Researcher: The binder covers a mostly helical surface, rich in charged side chains, on a galactosyltransferase C-terminal domain-containing protein from Reichenbachiella. It is a 76-residue minibinder.

The target sequence: MFFFKKKKALDKSPLLKDPEIKRKVSFCISHKNRFEQLSKTLEVNLKDNLDLRDQIEFILTDFNDDETIKNWIFDNFKSYLEDGYLKYFHSPDMPKFHMSAAKNACHNMGQGAILVSLDCDNYTGKNGGQFVLDNFESHAQNIVLWQFSKIKRDGSHGRISVTRDVYHQLGGYNESFHEMGYQDDDFMKRAMALGAKQVKRKDPDYNKTIPNDKYEPVNMSYEKMRDANKAVSNKNIKAKQLHANQGKYLVNNFYQLNTQGELVKTDKPKVNP

The starting binder: MLSERVRGKTVVGRIQDDDFILEDADGREERLDLDRPENDIDLEDVFEVKEQVAGLSDAEIGRYLLAFAEAYDARQ

Modeller: All structures and outcomes here come from computation, not experiment. Each trial mutates the template, meaning the best binder so far, and is judged against it.

Researcher: The binder's Thr10 has no steady contact, while Gln16 rests on target Lys230 and hydrogen-bonds to Asn234. Is Thr10Arg/Gln16Thr harmful or helpful?

Modeller: Helpful, by prediction, and it becomes the template. Arg10 stays off the target and Thr16 only grazes Lys230 and Asn234. Binder Leu43 gains packing against target Met188, and binder Glu51 against Phe2. The fit may settle better, but neither mutation can be credited alone.

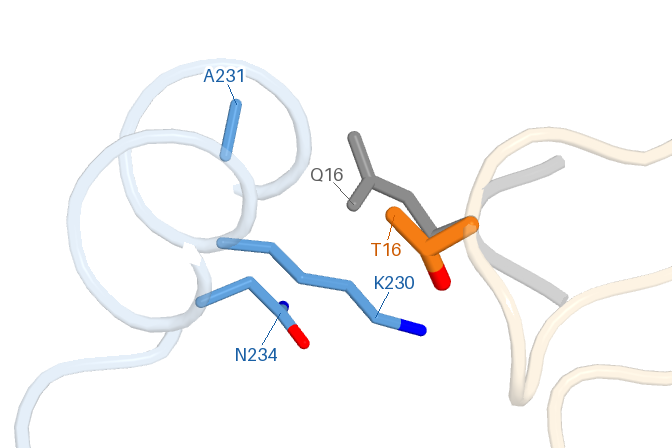
Gln16Thr near target Lys230, Ala231 and Asn234, with the old side chain gray, the new one orange and target residues blue. In every panel, a dashed line is a polar contact in that particular model; some don't hold up in repeat predictions, and the text doesn't count them.

Researcher: Strand residues Asp19 and Asp33 form salt bridges with target Lys230, Asp33 also with Arg226. Asp19 lies near target Asp227, and Gln52 has no regular partner. Assess whether Asp19Arg/Asp33Glu/Gln52Glu damages binding.

Modeller: It does; predicted binding suffers badly, and no reliable complex emerges. Reversing the charge beside Lys230 is a plausible cause, though lengthening Asp33 could also upset its salt bridges.

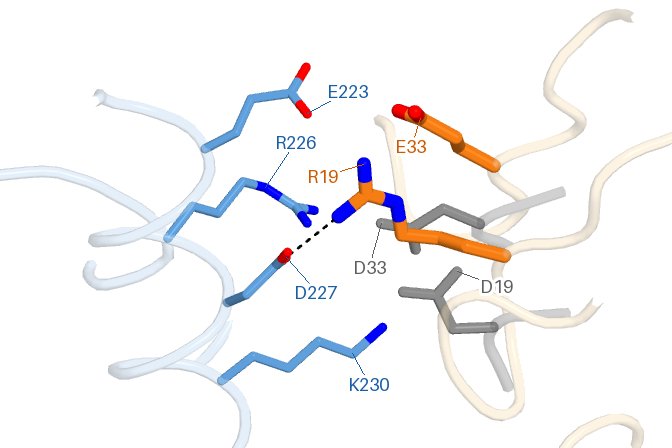
Asp19Arg and Asp33Glu with target Glu223, Arg226, Asp227 and Lys230.

Researcher: Leu43, in the binder's second helix, lies against target Met188, Lys189, Met192 and Gln198. Thr16 makes only light contact, and Gln52 nothing steady. Tell me whether Thr16Asn/Leu43Arg/Gln52Arg affects binding.

Modeller: It seems to: predicted binding weakens sharply, and the binder's placement is uncertain. I suspect Arg43, which would bring positive charge against methionines and a lysine.

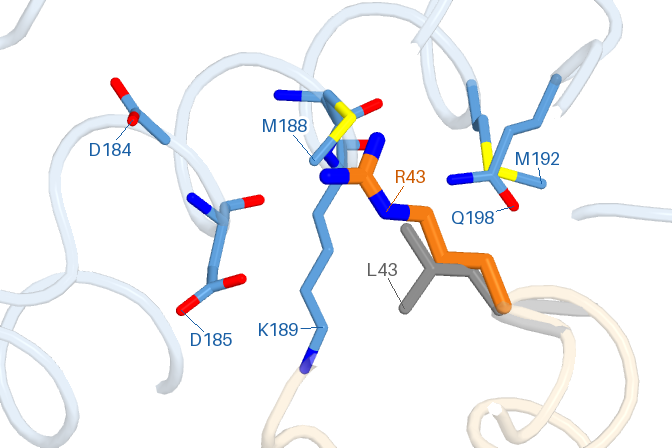
Leu43Arg, overlaid on the earlier pose, with target Asp184, Asp185, Met188, Lys189, Met192 and Gln198.

Researcher: The binder's Glu38 leans on target Lys152, Glu44 brushes Met192, and Glu51 meets Phe2. Evaluate Glu38Asp/Glu44Gln/Glu51Ala against the template.

Modeller: It probably underperforms by a wide margin, with no dependable docking. Removing two negative charges may matter against this lysine-rich surface, but the modest old contacts don't explain such a drop.

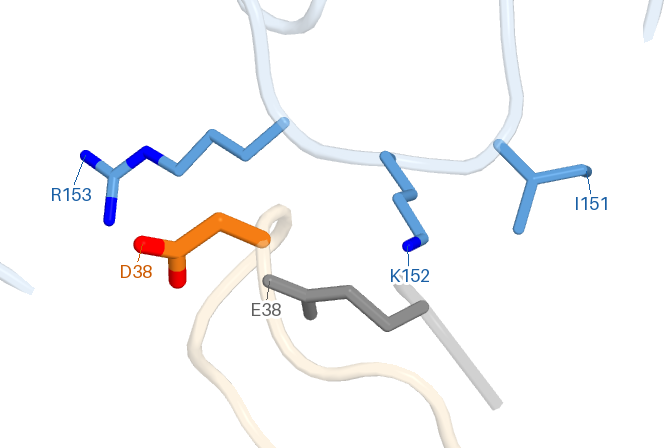
Glu38Asp, overlaid on the earlier pose, with target Ile151, Lys152 and Arg153.

Researcher: The binder's Phe47 sits against target Phe4, Lys189 and Met192. Ile41 skims Lys200, and Thr16 skims Lys230 and Asn234. Does Thr16Glu/Ile41Thr/Phe47Leu make a better or a worse binder?

Modeller: A much worse one, in prediction, lacking any trustworthy arrangement on the target. Branched leucine may fit the ring's site poorly, although the other mutations could share the blame.

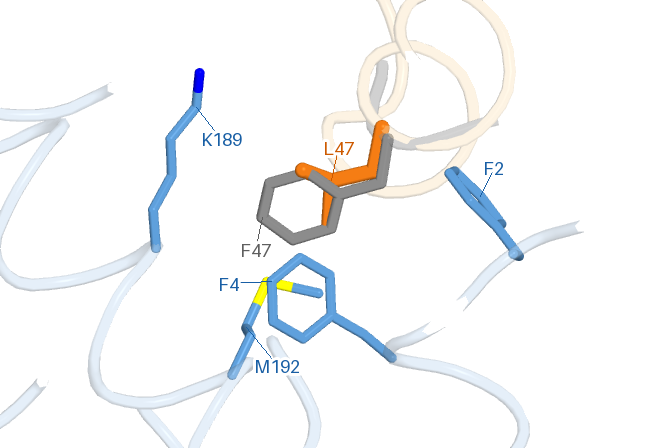
Phe47Leu, overlaid on the earlier pose, with target Phe2, Phe4, Lys189 and Met192.

Researcher: Asn39, in a binder loop, makes no lasting contact. Is Asn39Tyr harmful or helpful?

Modeller: Helpful, the predictions suggest, so Tyr39 joins the template. It makes no lasting contact either, leaving the gain unexplained. An effect on the loop's shape is possible.

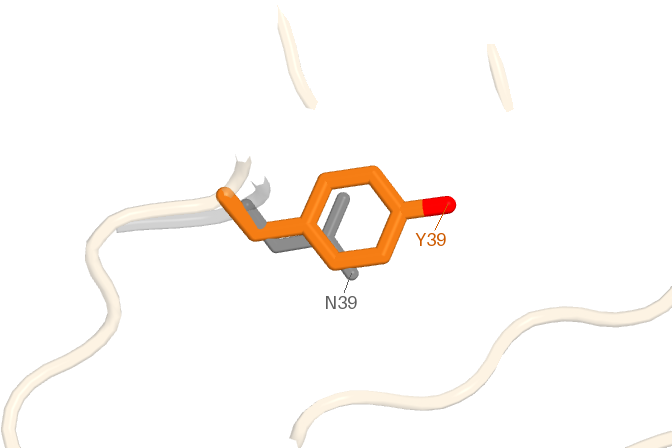
Asn39Tyr, with no target residue close enough to be drawn.

Researcher: The binder's Leu43 and Phe47 both press on target Lys189 and Met192, and Leu43's backbone hydrogen-bonds to Gln198. Assess whether Leu43Met/Phe47Met damages binding.

Modeller: It does; modelled binding suffers heavily. Met43 adds target Asp185 but loses the backbone bond, and Met47 keeps only Met192, giving up Phe4 and Lys189. Binder Glu51 also leaves target Phe2. In this setting the helix seems less well seated.

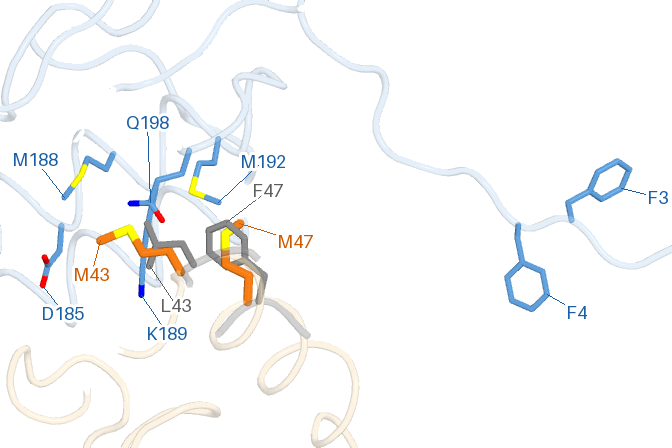
Leu43Met and Phe47Met with target Phe3, Phe4, Asp185, Met188, Lys189, Met192 and Gln198.

Researcher: The same helix carries Lys50, which hydrogen-bonds to target Asn234 and lies near Lys189. With Leu43 and Phe47 packed as before, tell me whether Leu43Met/Phe47Met/Lys50Ala affects binding.

Modeller: It seems to: predicted binding improves, and all three mutations enter the template. The binder shifts. Met43 covers target Asp185, Met188, Lys189 and Met192, while Met47 reaches Lys189, Met192 and Ala193. Ala50 has no steady partner. Binder Asp17 gains a salt bridge to target Lys238, though Asp40 loses one to Lys200.

Only Lys50Ala separates this from the previous trial, so it accounts for the turnaround. Relieving repulsion with Lys189 probably lets the helix reseat. Whether it helps without the methionines is untested.

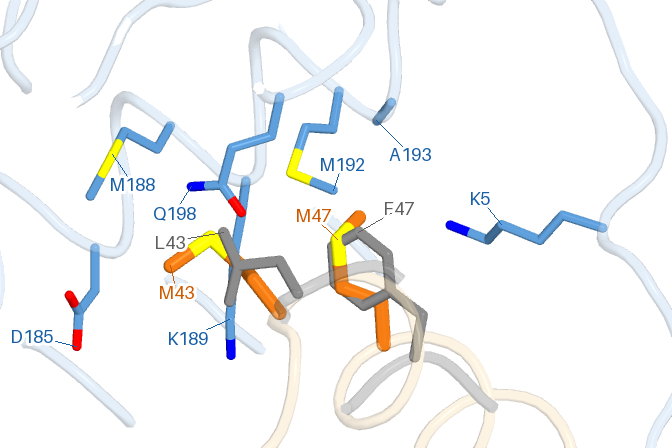
Leu43Met and Phe47Met with target Lys5, Asp185, Met188, Lys189, Met192, Ala193 and Gln198.

Researcher: Pro37, in a binder loop, rests on target Arg153. Evaluate Pro37Ile against the template.

Modeller: It probably matches the template, which keeps proline. Ile37 meets target Trp146 and His157 instead, and binder Asp40 pairs with Lys202. This looks like an even trade of contacts.

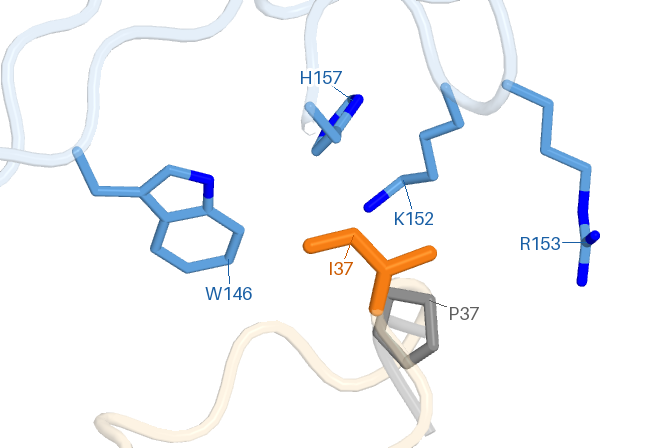
Pro37Ile with target Trp146, Lys152, Arg153 and His157.

Researcher: The binder's Asp17 pairs with target Lys238, Arg36 pairs with Glu223 and lies along Arg226, and Tyr64 touches Phe2. Does Asp17Tyr/Arg36Val/Tyr64Trp make a better or a worse binder?

Modeller: A far worse one, as computed. Tyr17 lies against target Asn234 and Lys238, and Trp64 reaches Phe2 and Phe3, but Val36 loses contact. The added aromatic packing apparently cannot replace the salt bridges.

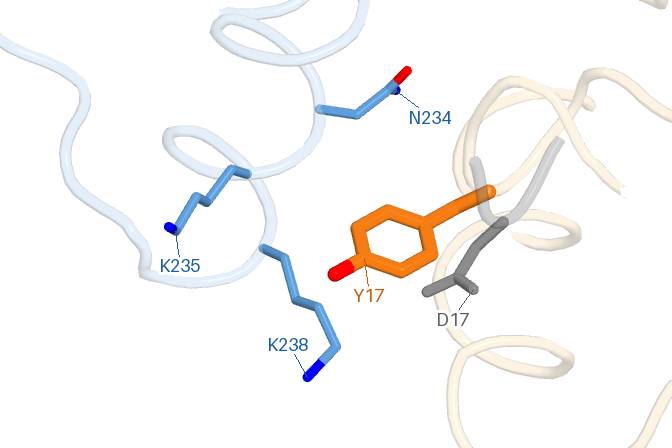
Asp17Tyr with target Asn234, Lys235 and Lys238.

Researcher: The binder's Asp18 bridges target Lys189 and Lys230, while Gln52 still has no regular partner. Is Asp18Gln/Gln52Glu harmful or helpful?

Modeller: Harmful, according to the prediction. Gln18 keeps only a hydrogen bond to Lys189, and binder Asp35 loses its salt bridge to Lys230. Since Glu52 stays clear of the target, the likelier cause is neutralizing an acid between two lysines.

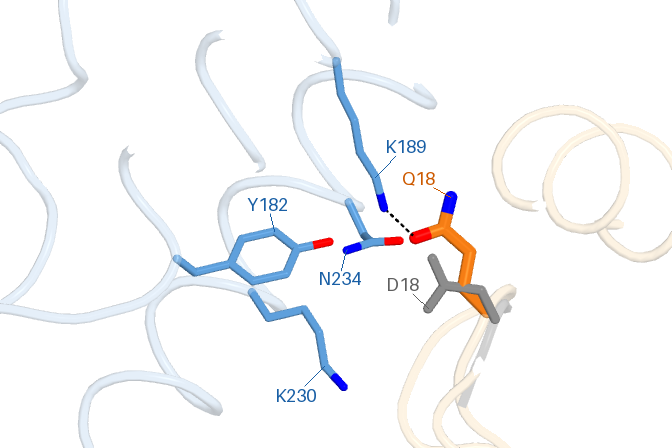
Asp18Gln with target Tyr182, Lys189, Lys230 and Asn234.

Researcher: The binder's Met47 contacts target Lys189, Met192 and Ala193, Glu48 brushes Phe3 and Phe4, and Ala71 meets Phe2. Assess whether Met47Leu/Glu48Gln/Ala71Leu damages binding.

Modeller: It does; expected binding suffers. Gln48 settles against target Phe4 and Leu71 stays on Phe2, but Leu47 no longer reaches Ala193. Leucine may lack the reach needed here, though it is never tested alone.

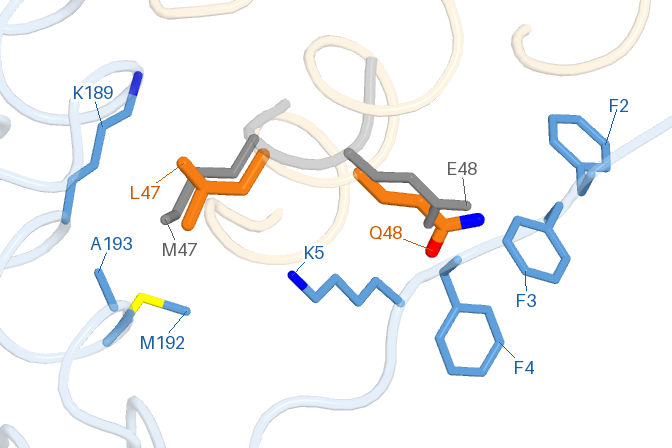
Met47Leu and Glu48Gln with target Phe2, Phe3, Phe4, Lys5, Lys189, Met192 and Ala193.

Researcher: The binder's Asp35 hydrogen-bonds to target Tyr182 and bridges Lys189 and Lys230. Arg36 pairs with Glu223, and Met43 lies against Met188 and Met192. Tell me whether Asp35Val/Arg36Tyr/Met43Trp affects binding.

Modeller: It seems to: predicted binding weakens greatly. Trp43 spreads onto target Trp146 and Gln198, but Val35 and Tyr36 make only glancing contacts, and binder Asp42 loses its salt bridge to Lys200. The lost polar bonds probably outweigh the broader packing.

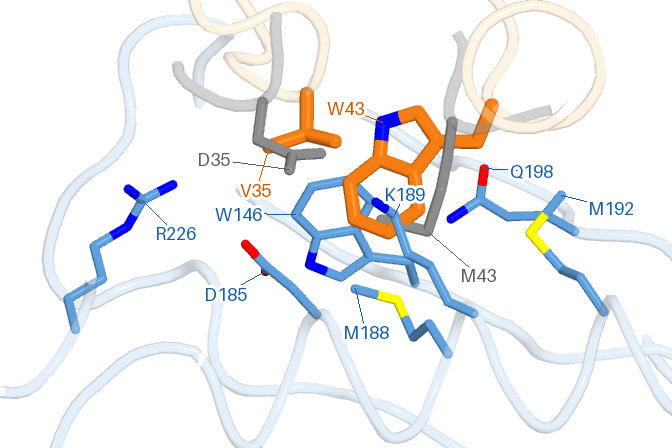
Met43Trp and Asp35Val with target Trp146, Asp185, Met188, Lys189, Met192, Gln198 and Arg226.

Researcher: The template's Arg36 engages target Glu223 and Arg226, and Glu44 just reaches Met192. Evaluate Arg36Gln/Glu44Tyr against it.

Modeller: It probably falls far short. Tyr44 packs against Met192, but Gln36 only grazes Arg226, and the Asp42 bridge to target Lys200 again disappears. Every replacement of Arg36 loses Glu223 and fares badly, suggesting that this pairing matters, although other mutations always accompany it.

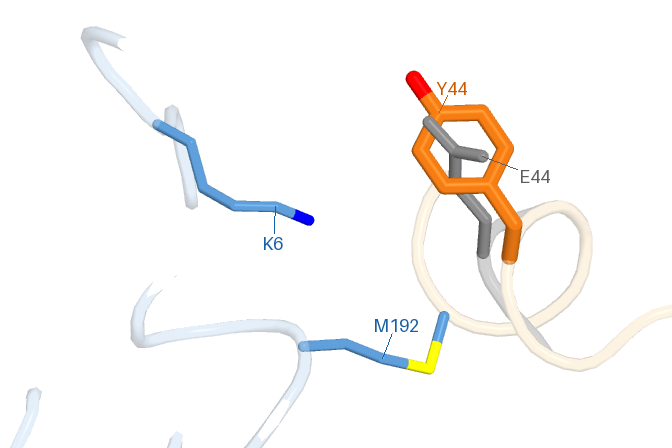
Glu44Tyr with target Lys6 and Met192.

Researcher: The binder's Thr16 now hydrogen-bonds to target Asn234, Pro37 rests on Arg153, and Leu56 has no stable contact. Does Thr16Asp/Pro37Leu/Leu56Met make a better or a worse binder?

Modeller: A worse one, in the model. Asp16 keeps Asn234 and adds a salt bridge to target Lys238, while Leu37 and Met56 have no steady partners. Unlike isoleucine, Leu37 finds no substitute for Arg153, which may contribute, but the cause is unresolved.

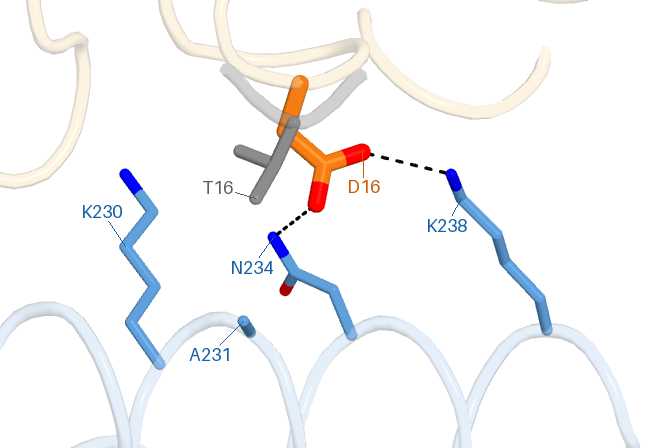
Thr16Asp with target Lys230, Ala231, Asn234 and Lys238.

Researcher: The binder's Glu48 lightly touches target Phe3 and Phe4. Is Glu48Met harmful or helpful?

Modeller: Neither, apparently; predicted binding is comparable, and the template stays. Met48 doesn't engage the phenylalanines, so that faint contact seems dispensable.

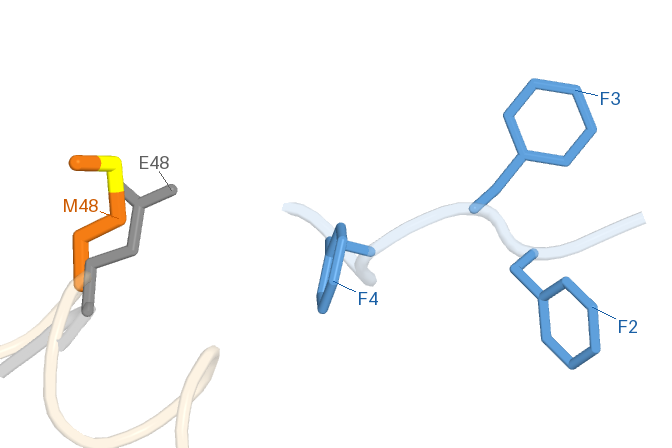
Glu48Met with target Phe2, Phe3 and Phe4.

Researcher: Which design is best overall?

Modeller: The one carrying Thr10Arg/Gln16Thr/Asn39Tyr/Leu43Met/Phe47Met/Lys50Ala. It is predicted to bind far better than the start, with a confidently modelled interface.

Its sequence: MLSERVRGKRVVGRITDDDFILEDADGREERLDLDRPEYDIDMEDVMEVAEQVAGLSDAEIGRYLLAFAEAYDARQ

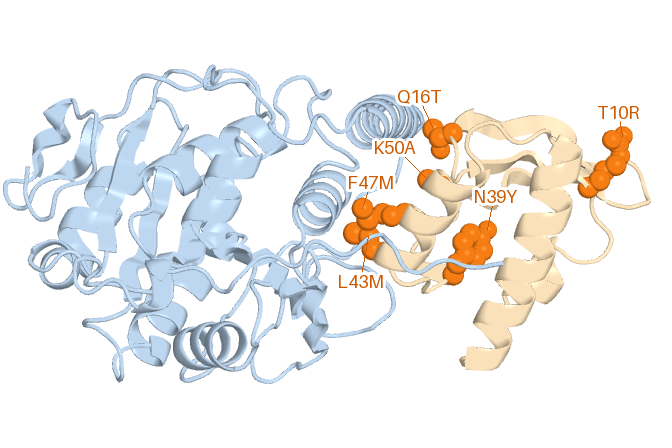
The whole final complex, with the target pale blue, the binder pale orange and side chains that differ from the start as orange spheres.

Researcher: What does this target want from a binder?

Modeller: The predictions favor acids facing its basic residues: binder Asp18 and Asp35 at Lys189 and Lys230, Asp19 and Asp33 at Lys230, Asp33 also at Arg226, Asp17 at Lys238, and Asp42 at Lys200. They also favor binder Arg36 opposite target Glu223, and a small polar Thr16 beside Asn234.

Around target Met188, Met192 and Ala193, they favor flexible hydrophobic methionines at binder positions 43 and 47, provided position 50 is alanine rather than lysine. Binder Tyr64, Phe68 and Ala71 cover target Phe2. Tyr39 is favored for unclear reasons, while position 37 tolerates isoleucine and position 48 methionine.

The predictions argue against positive charge near target Lys189 or Lys230, and against trading salt bridges for bulkier packing. Most of that evidence comes from combined mutations, so the pattern is firmer than the case for any single residue.